Biochemist: What is the target, and where does the binder sit?

Structural biologist: It is a DUF35 domain-containing protein from Candidatus Marsarchaeota. The site comprises a strand edge, the neighbouring sheet face, some loops and a short helix. Every structure and binding effect here is computed, not measured.

Biochemist: The target sequence is: MDSQFHSQLKTKKSFLEGLKRGEILFSQCEKCSQKYLPPREICKVCGSKSLALKPVDLSHAKVVACTFIQVPPERYSNEEGYGIAVVEFKDNLRLLGRLNTALKDPIKIVGLNVKVVVEKSKPDFWFEL

The starting binder, our first parent, is: QKYSIDIKLLSETKKEVIVLLRLFYGPNKEIKVIIVMPDDKKEMGSYIQDFVDYLKEEYGINQ

This is the structural model for those sequences.
Amino acid sequence: MDSQFHSQLKTKKSFLEGLKRGEILFSQCEKCSQKYLPPREICKVCGSKSLALKPVDLSHAKVVACTFIQVPPERYSNEEGYGIAVVEFKDNLRLLGRLNTALKDPIKIVGLNVKVVVEKSKPDFWFEL
Amino acid sequence: QKYSIDIKLLSETKKEVIVLLRLFYGPNKEIKVIIVMPDDKKEMGSYIQDFVDYLKEEYGINQ
């Protein structure tokens, strides 16, 4: 999750606050309408610092890219492998996250719809098949 | 912390591209994953970079 913010601490904080409300937030430039998921502080197209935070429509979530990690980092106590997916929402918004599924074949997974799960208390999010 | 990437094309069809990504980040340390993504030449590098950035953070590989 954190890698996608590229040291943009204010937008990461806002994104996490959105998760506490059950929302995944994107930003939209108020000058050129460019959308960013995860949200950005500065528009890459026009340089504006005026971007609005908006919730992603989670009802249309499809896997567009996928892989599986077989040897997880030491900080995972359950020691199970897990999936990582890039999921596409409406308006070509894309978000990378963990994928929880019994189906371990990324060839069969790409193109499938997923459920977006938001855990408010940590907060956290992941995708489920 | 230094790292290097090796990417090998395993399969390319009209529907999908399959690559083997190997990320080397220390003496005898490597992450090896198979990535499936759309056959979209414009976007392929972006998908790979997203997975690389994730792996670097997850495994503590800082630039």

How do they meet?

Structural biologist: The binder's third strand pairs with the target's backbone at Cys66 and Thr67, while its helix covers the sheet around Ile84, Val86 and Leu96. Throughout, residues we mention from 62 upward are the target's, and lower numbers are the binder's.

Biochemist: Do Ile35Val, Glu43Ile, Phe51His and Glu58Lys together favour binding or disfavour it?

Structural biologist: They strongly disfavour it in the prediction, and no reliable pose emerges. In the parent, Ile35 touches Thr67, Phe51 covers a largely hydrophobic patch, and Glu43 and Glu58 pair with the target's Arg94 and Arg75. Removing both acids plausibly hurts, but no single change can be blamed.

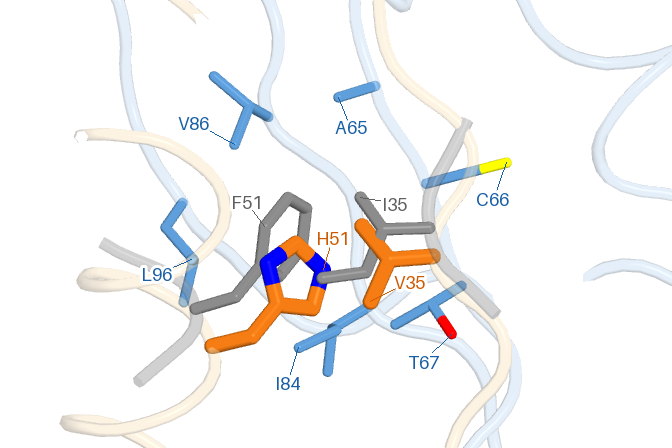
Phe51His and Ile35Val near target Thr67, Ile84 and Val86, with old side chains gray, new ones orange and target residues blue. Each close-up shows one of several predicted models, with close polar atoms joined by dashes; a bond that most other predictions lack is treated as absent in the text.

Biochemist: Compare Pro38Glu with the parent: which binds more tightly?

Structural biologist: The variant, by prediction, so it becomes the parent. Pro38, on the third strand, only rests against the target's Val64. Glutamate keeps that contact, adds a backbone hydrogen bond to Val64 and forms a salt bridge with Lys62. Proline lacks an amide hydrogen, so replacing it probably extends the strand pairing.

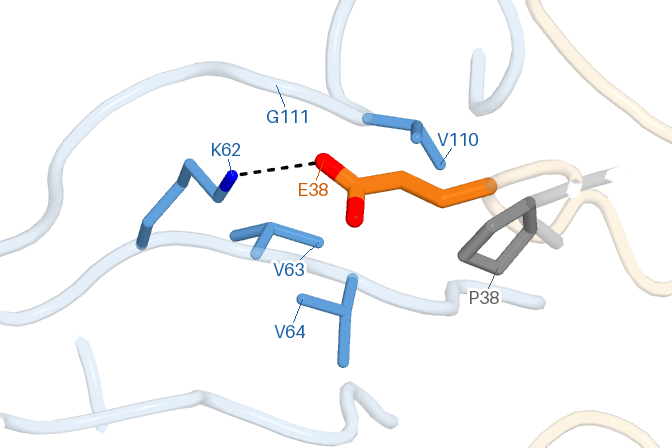
Pro38Glu beside target Lys62 and Val64.

Biochemist: Would Glu16Lys, Ser46Gly, Phe51Ile and Tyr54His disrupt binding?

Structural biologist: No, they enhance predicted binding, and all four carry forward. On the second strand, Lys16 hydrogen-bonds to the backbone of target Ile107 and Val110, which glutamate only grazed. In the helix, Gly46 brushes Arg94, Ile51 keeps just Thr67 and Val86 from phenylalanine's broad patch, and His54 retains the hydrogen bond to Tyr82. Asp50 also gains a salt bridge with Arg94. The credit cannot be divided.

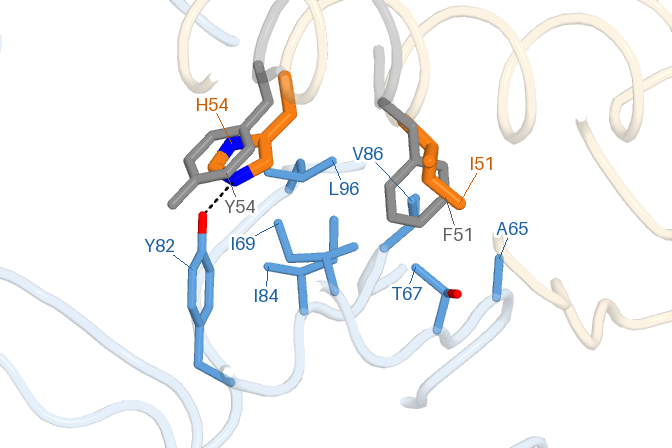
Phe51Ile and Tyr54His against target Thr67, Tyr82, Val86 and Leu96.

Biochemist: Does Tyr59Phe, late in the helix, help or hinder?

Structural biologist: Neither, the model suggests, so the parent stays. Phenylalanine loses the hydrogen bond to the target's Gln70 backbone, but still lies against Pro72 and adds Ile69. The hydroxyl looks dispensable.

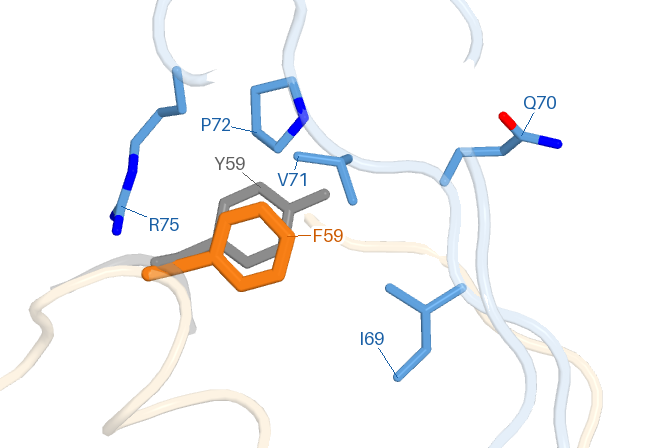
Tyr59Phe near target Ile69, Gln70 and Pro72.

Biochemist: Which holds the target more tightly, Glu38Lys or the parent?

Structural biologist: Neither; they look equivalent computationally. Lysine trades the salt bridge with target Lys62 for one with Glu88 and keeps the backbone bond to Val64. With either charge tolerated, that bond probably explains the earlier gain here.

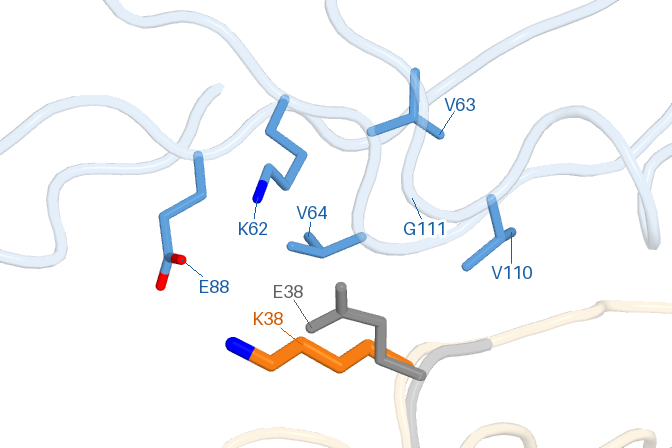
Glu38Lys with target Lys62, Val64 and Glu88.

Biochemist: Would Gly46Ala disturb binding?

Structural biologist: No, predicted binding looks undisturbed. Both residues only skim the target's Arg94 from the helix. Asp50 loses its salt bridge to that arginine at no evident cost.

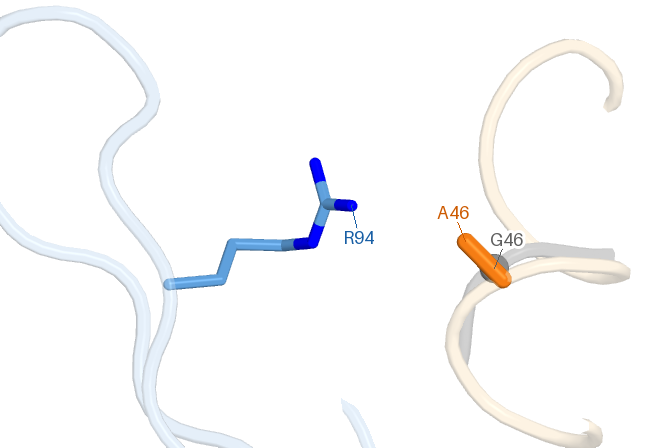
Gly46Ala beside target Arg94.

Biochemist: Is Val36Tyr favourable or unfavourable?

Structural biologist: Neither, it seems from the model. This strand residue keeps its backbone pairing with target Cys66 and its packing against Pro106 and Ile107, though it loses Val110. The larger ring is accommodated without benefit.

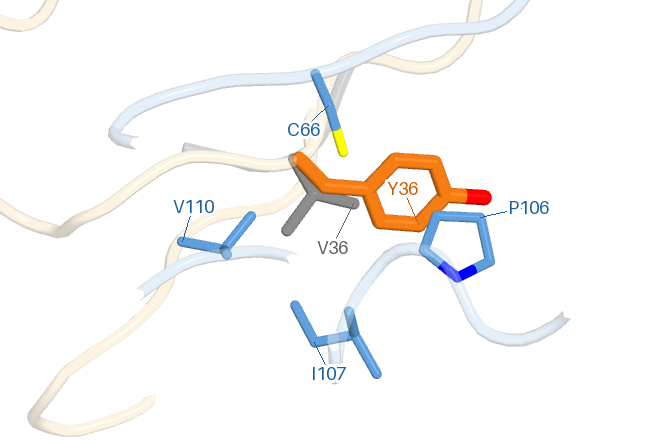
Val36Tyr among target Cys66, Pro106, Ile107 and Val110.

Biochemist: Set Lys16Phe, Val36Ala, His54Tyr and Tyr59Pro against the parent. Which binds better?

Structural biologist: The parent is predicted to. Phe16 cannot make lysine's hydrogen bonds to the target backbone, Ala36 no longer reaches Val110, and Pro59 gives up Gln70 and Pro72. Tyr54 hydrogen-bonds to Arg98 instead of Tyr82. Several losses coincide, so the cause is unresolved.

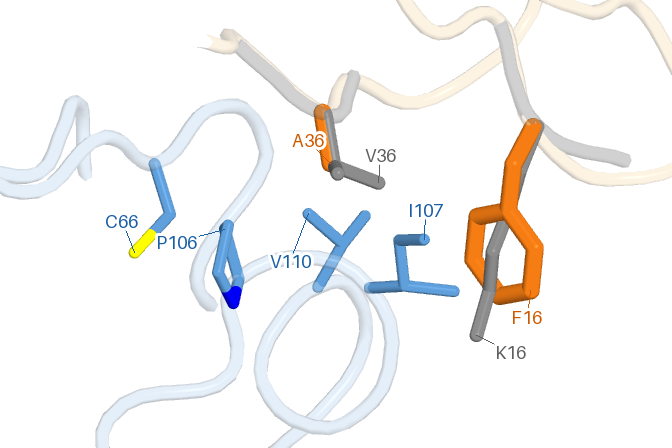
Val36Ala and Lys16Phe near target Pro106, Ile107 and Val110.

Biochemist: Would Ser4Arg, Ile34Pro, Glu38Lys and Gly46Ala disrupt the complex?

Structural biologist: No, computed binding is about the same. Position 4, on the first strand, stays off the target, Lys38 again pairs with Glu88, and Ala46 grazes Arg94. Pro34 preserves the backbone bond to Thr67, presumably through its carbonyl, which proline still offers.

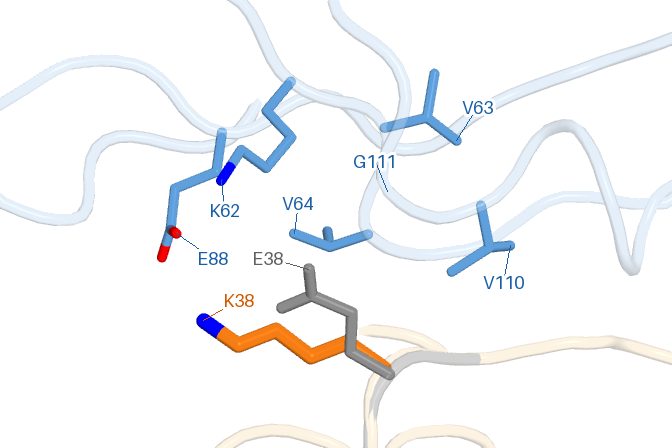
Glu38Lys near target Lys62, Val64 and Glu88.

Biochemist: Does Met37Lys favour binding or disfavour it?

Structural biologist: It disfavours it heavily, according to the prediction. Both side chains touch target Ala65 from the third strand, so that contact doesn't explain the drop. Farther off, Glu58 loses its hydrogen bond to Tyr82. Methionine may fit a snug, nonpolar space where a charge is costly.

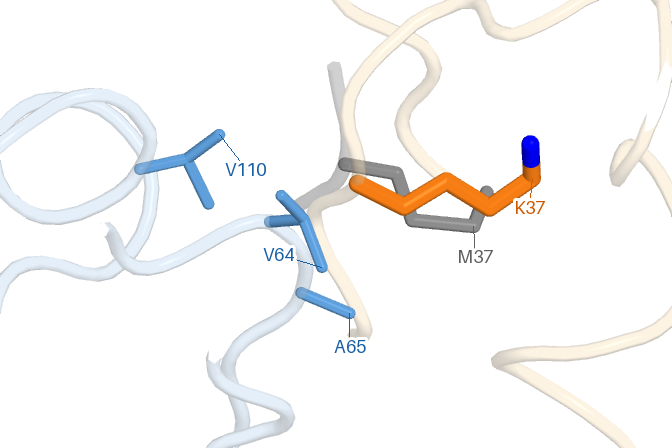
Met37Lys beside target Val64 and Ala65.

Biochemist: Which binds more tightly, the parent or a variant with Met37Leu, Glu38Asn, Glu43Asp and Glu58Asp?

Structural biologist: The parent does, in the model. Leu37 still meets target Ala65, and Asp43 still pairs with Arg94. Asn38 keeps the backbone bond but loses Lys62. The shorter Asp58 holds Arg75 and Tyr82 through polar contacts, yet loses glutamate's packing against Pro72 and Tyr82. Any of these could contribute.

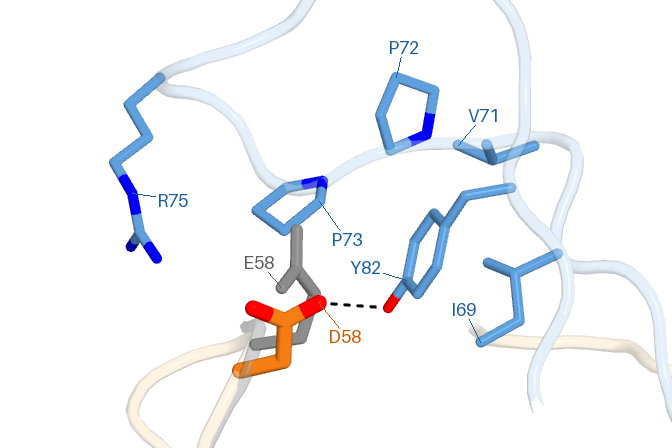
Glu58Asp near target Pro72, Arg75 and Tyr82.

Biochemist: Would Met37Tyr impair binding?

Structural biologist: Yes, predicted binding weakens. Tyrosine also touches target Ala65, while Tyr47 takes over the Val86 contact from Ile51. A rigid ring may fit less well than flexible methionine, nudging the helix.

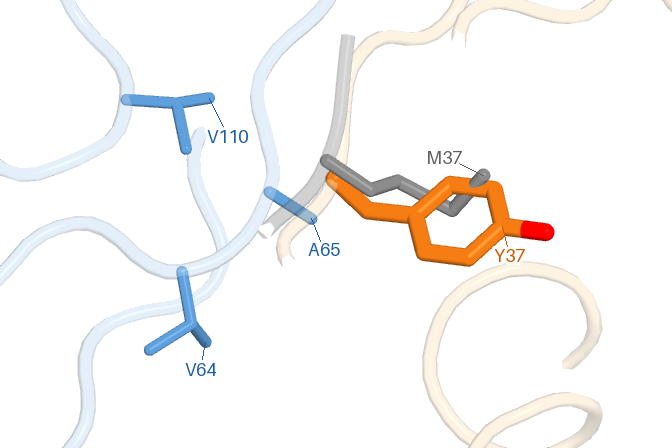
Met37Tyr beside target Val64 and Ala65.

Biochemist: Do Glu30Ser, Lys32Ser, His54Tyr and Tyr59Phe help or hurt?

Structural biologist: Neither, as modelled. Strand positions 30 and 32 have no lasting target contact before or after. Tyr54 keeps histidine's partners and adds Ile69, while Phe59 lets go of Gln70 and Pro72. Either ring seems workable at 54.

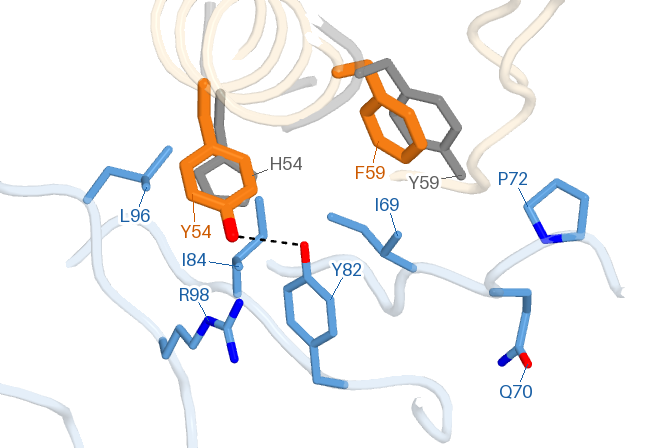
His54Tyr and Tyr59Phe near target Ile69, Pro72 and Tyr82.

Biochemist: Between Val33Pro and the parent, which is the tighter binder?

Structural biologist: The parent, by a wide predicted margin. Proline presses on target Thr67 and Ile69, which valine only brushes, but Lys16 loses its hold on Ile107 and Val110. Proline may distort the third strand and shift the binder, so added contact need not mean a better fit.

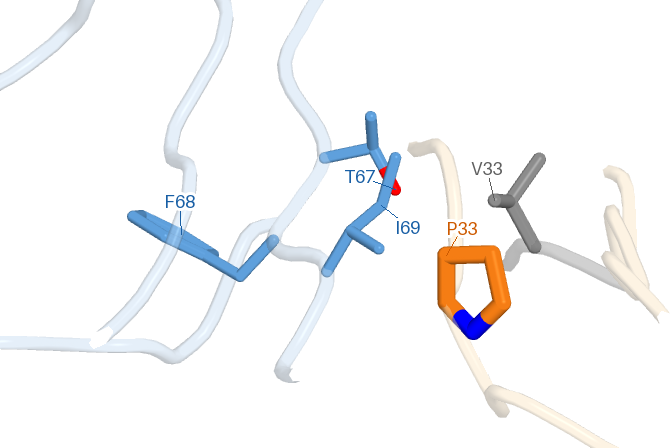
Val33Pro beside target Thr67, Phe68 and Ile69.

Biochemist: Would Glu38Arg, Tyr47His, Ile51Leu and Glu58Arg disrupt binding?

Structural biologist: Yes, the model has it weakened. Arg38 pairs with target Glu88 but sits near Lys62 and Arg94. Arg58 finds Glu79 but faces Arg75, formerly its salt-bridge partner. In the helix, His47 loses Val64 and Arg94, and Leu51 loses Val86. Repulsion and thinner packing are both plausible causes.

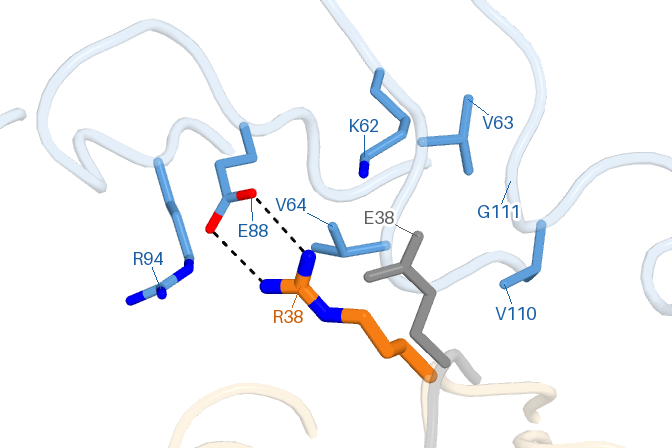
Glu38Arg with target Lys62, Glu88 and Arg94.

Biochemist: Are Val33Ile, Met37Trp, Glu38Leu and Glu58Gln favourable or unfavourable together?

Structural biologist: Strongly unfavourable, by prediction. Ile33 gains packing on target Thr67 and Ile69, and Leu38 on Val110 and Gly111, but the salt bridges at 38 and 58 disappear. Bulky Trp37 still touches Ala65. It is a suspect given the other results there, though not an isolated one.

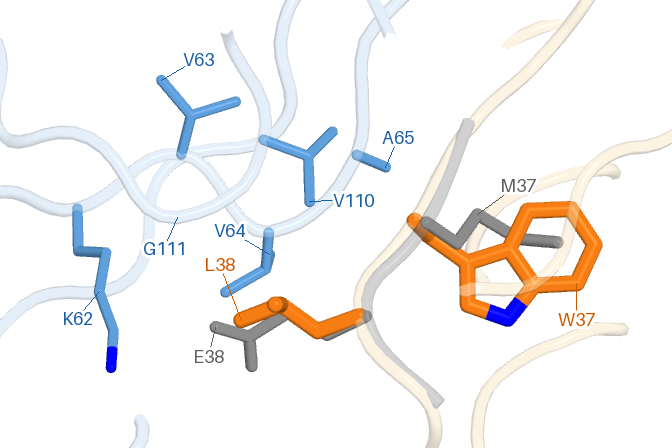
Glu38Leu and Met37Trp near target Lys62, Ala65 and Val110.

Biochemist: Compare Asp50Glu with the parent: which comes out ahead?

Structural biologist: Neither; their predicted binding is similar. The longer helix side chain stays against target Leu96 but loses the Arg94 salt bridge, which again looks optional.

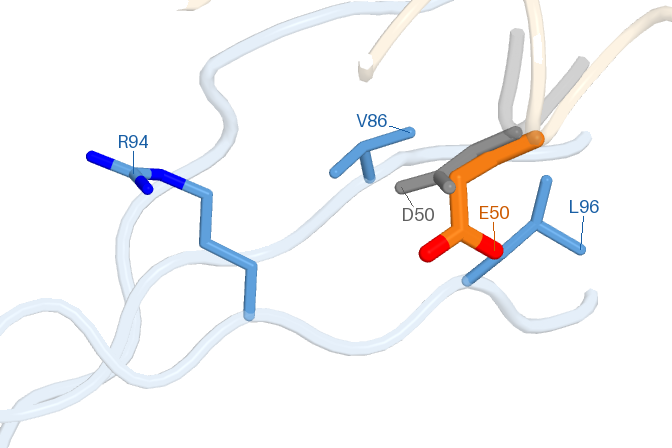
Asp50Glu near target Arg94 and Leu96.

Biochemist: Would Glu38Met, Glu43Asp, Ile51Pro and Tyr59Phe upset binding?

Structural biologist: Yes, severely in the prediction, leaving no trustworthy pose to inspect. Pro51 is the likeliest cause, since proline could break the helix where isoleucine meets target Thr67 and Val86. Met38 also cannot pair with Lys62, Asp43 shortens an acid facing Arg94, and Tyr59Phe was neutral alone.

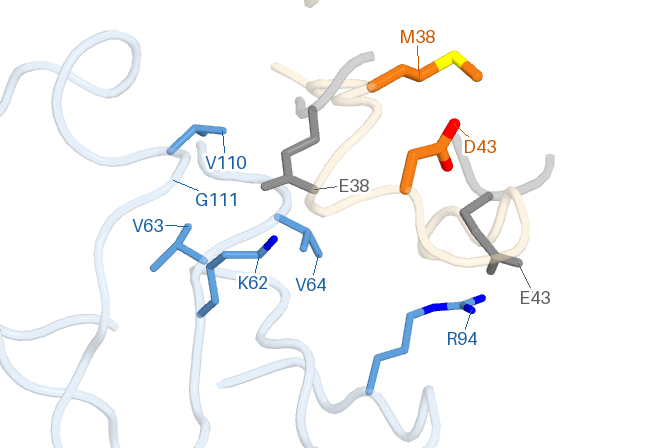
Glu38Met and Glu43Asp near target Lys62 and Arg94, with the variant laid onto the parent's pose.

Biochemist: Which design is best overall?

Structural biologist: The one carrying Glu16Lys, Pro38Glu, Ser46Gly, Phe51Ile and Tyr54His. It is predicted to bind better than the start, with a confidently modelled interface.

Its sequence is: QKYSIDIKLLSETKKKVIVLLRLFYGPNKEIKVIIVMEDDKKEMGGYIQDIVDHLKEEYGINQ

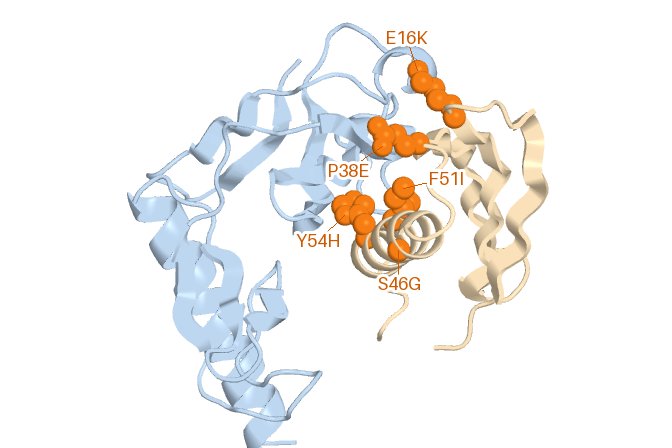
The final complex, with the target pale blue, the binder pale orange and side chains that differ from the start as orange spheres.

Biochemist: So what does this target want from a binder?

Structural biologist: The predictions favour a strand that pairs with the target's backbone through binder positions 34, 36 and 38. Position 38 benefits from an amide hydrogen and accepts glutamate or lysine. Methionine is preferred at 37, and valine or tyrosine serves at 36. Lys16, reaching the backbone of Ile107 and Val110, belongs to the best combination, though it is never tested alone.

Along the helix, the favoured pattern is tyrosine at 47, a hydrophobic residue at 51, histidine or tyrosine at 54 and an aromatic ring at 59, with acids at 43 and 58 facing the target's Arg94 and Arg75. Much of that rests on combined changes. The predictions argue against lysine or tyrosine at 37 and proline at 33 or 38, and less certainly against proline at 51 or a positive charge at 58.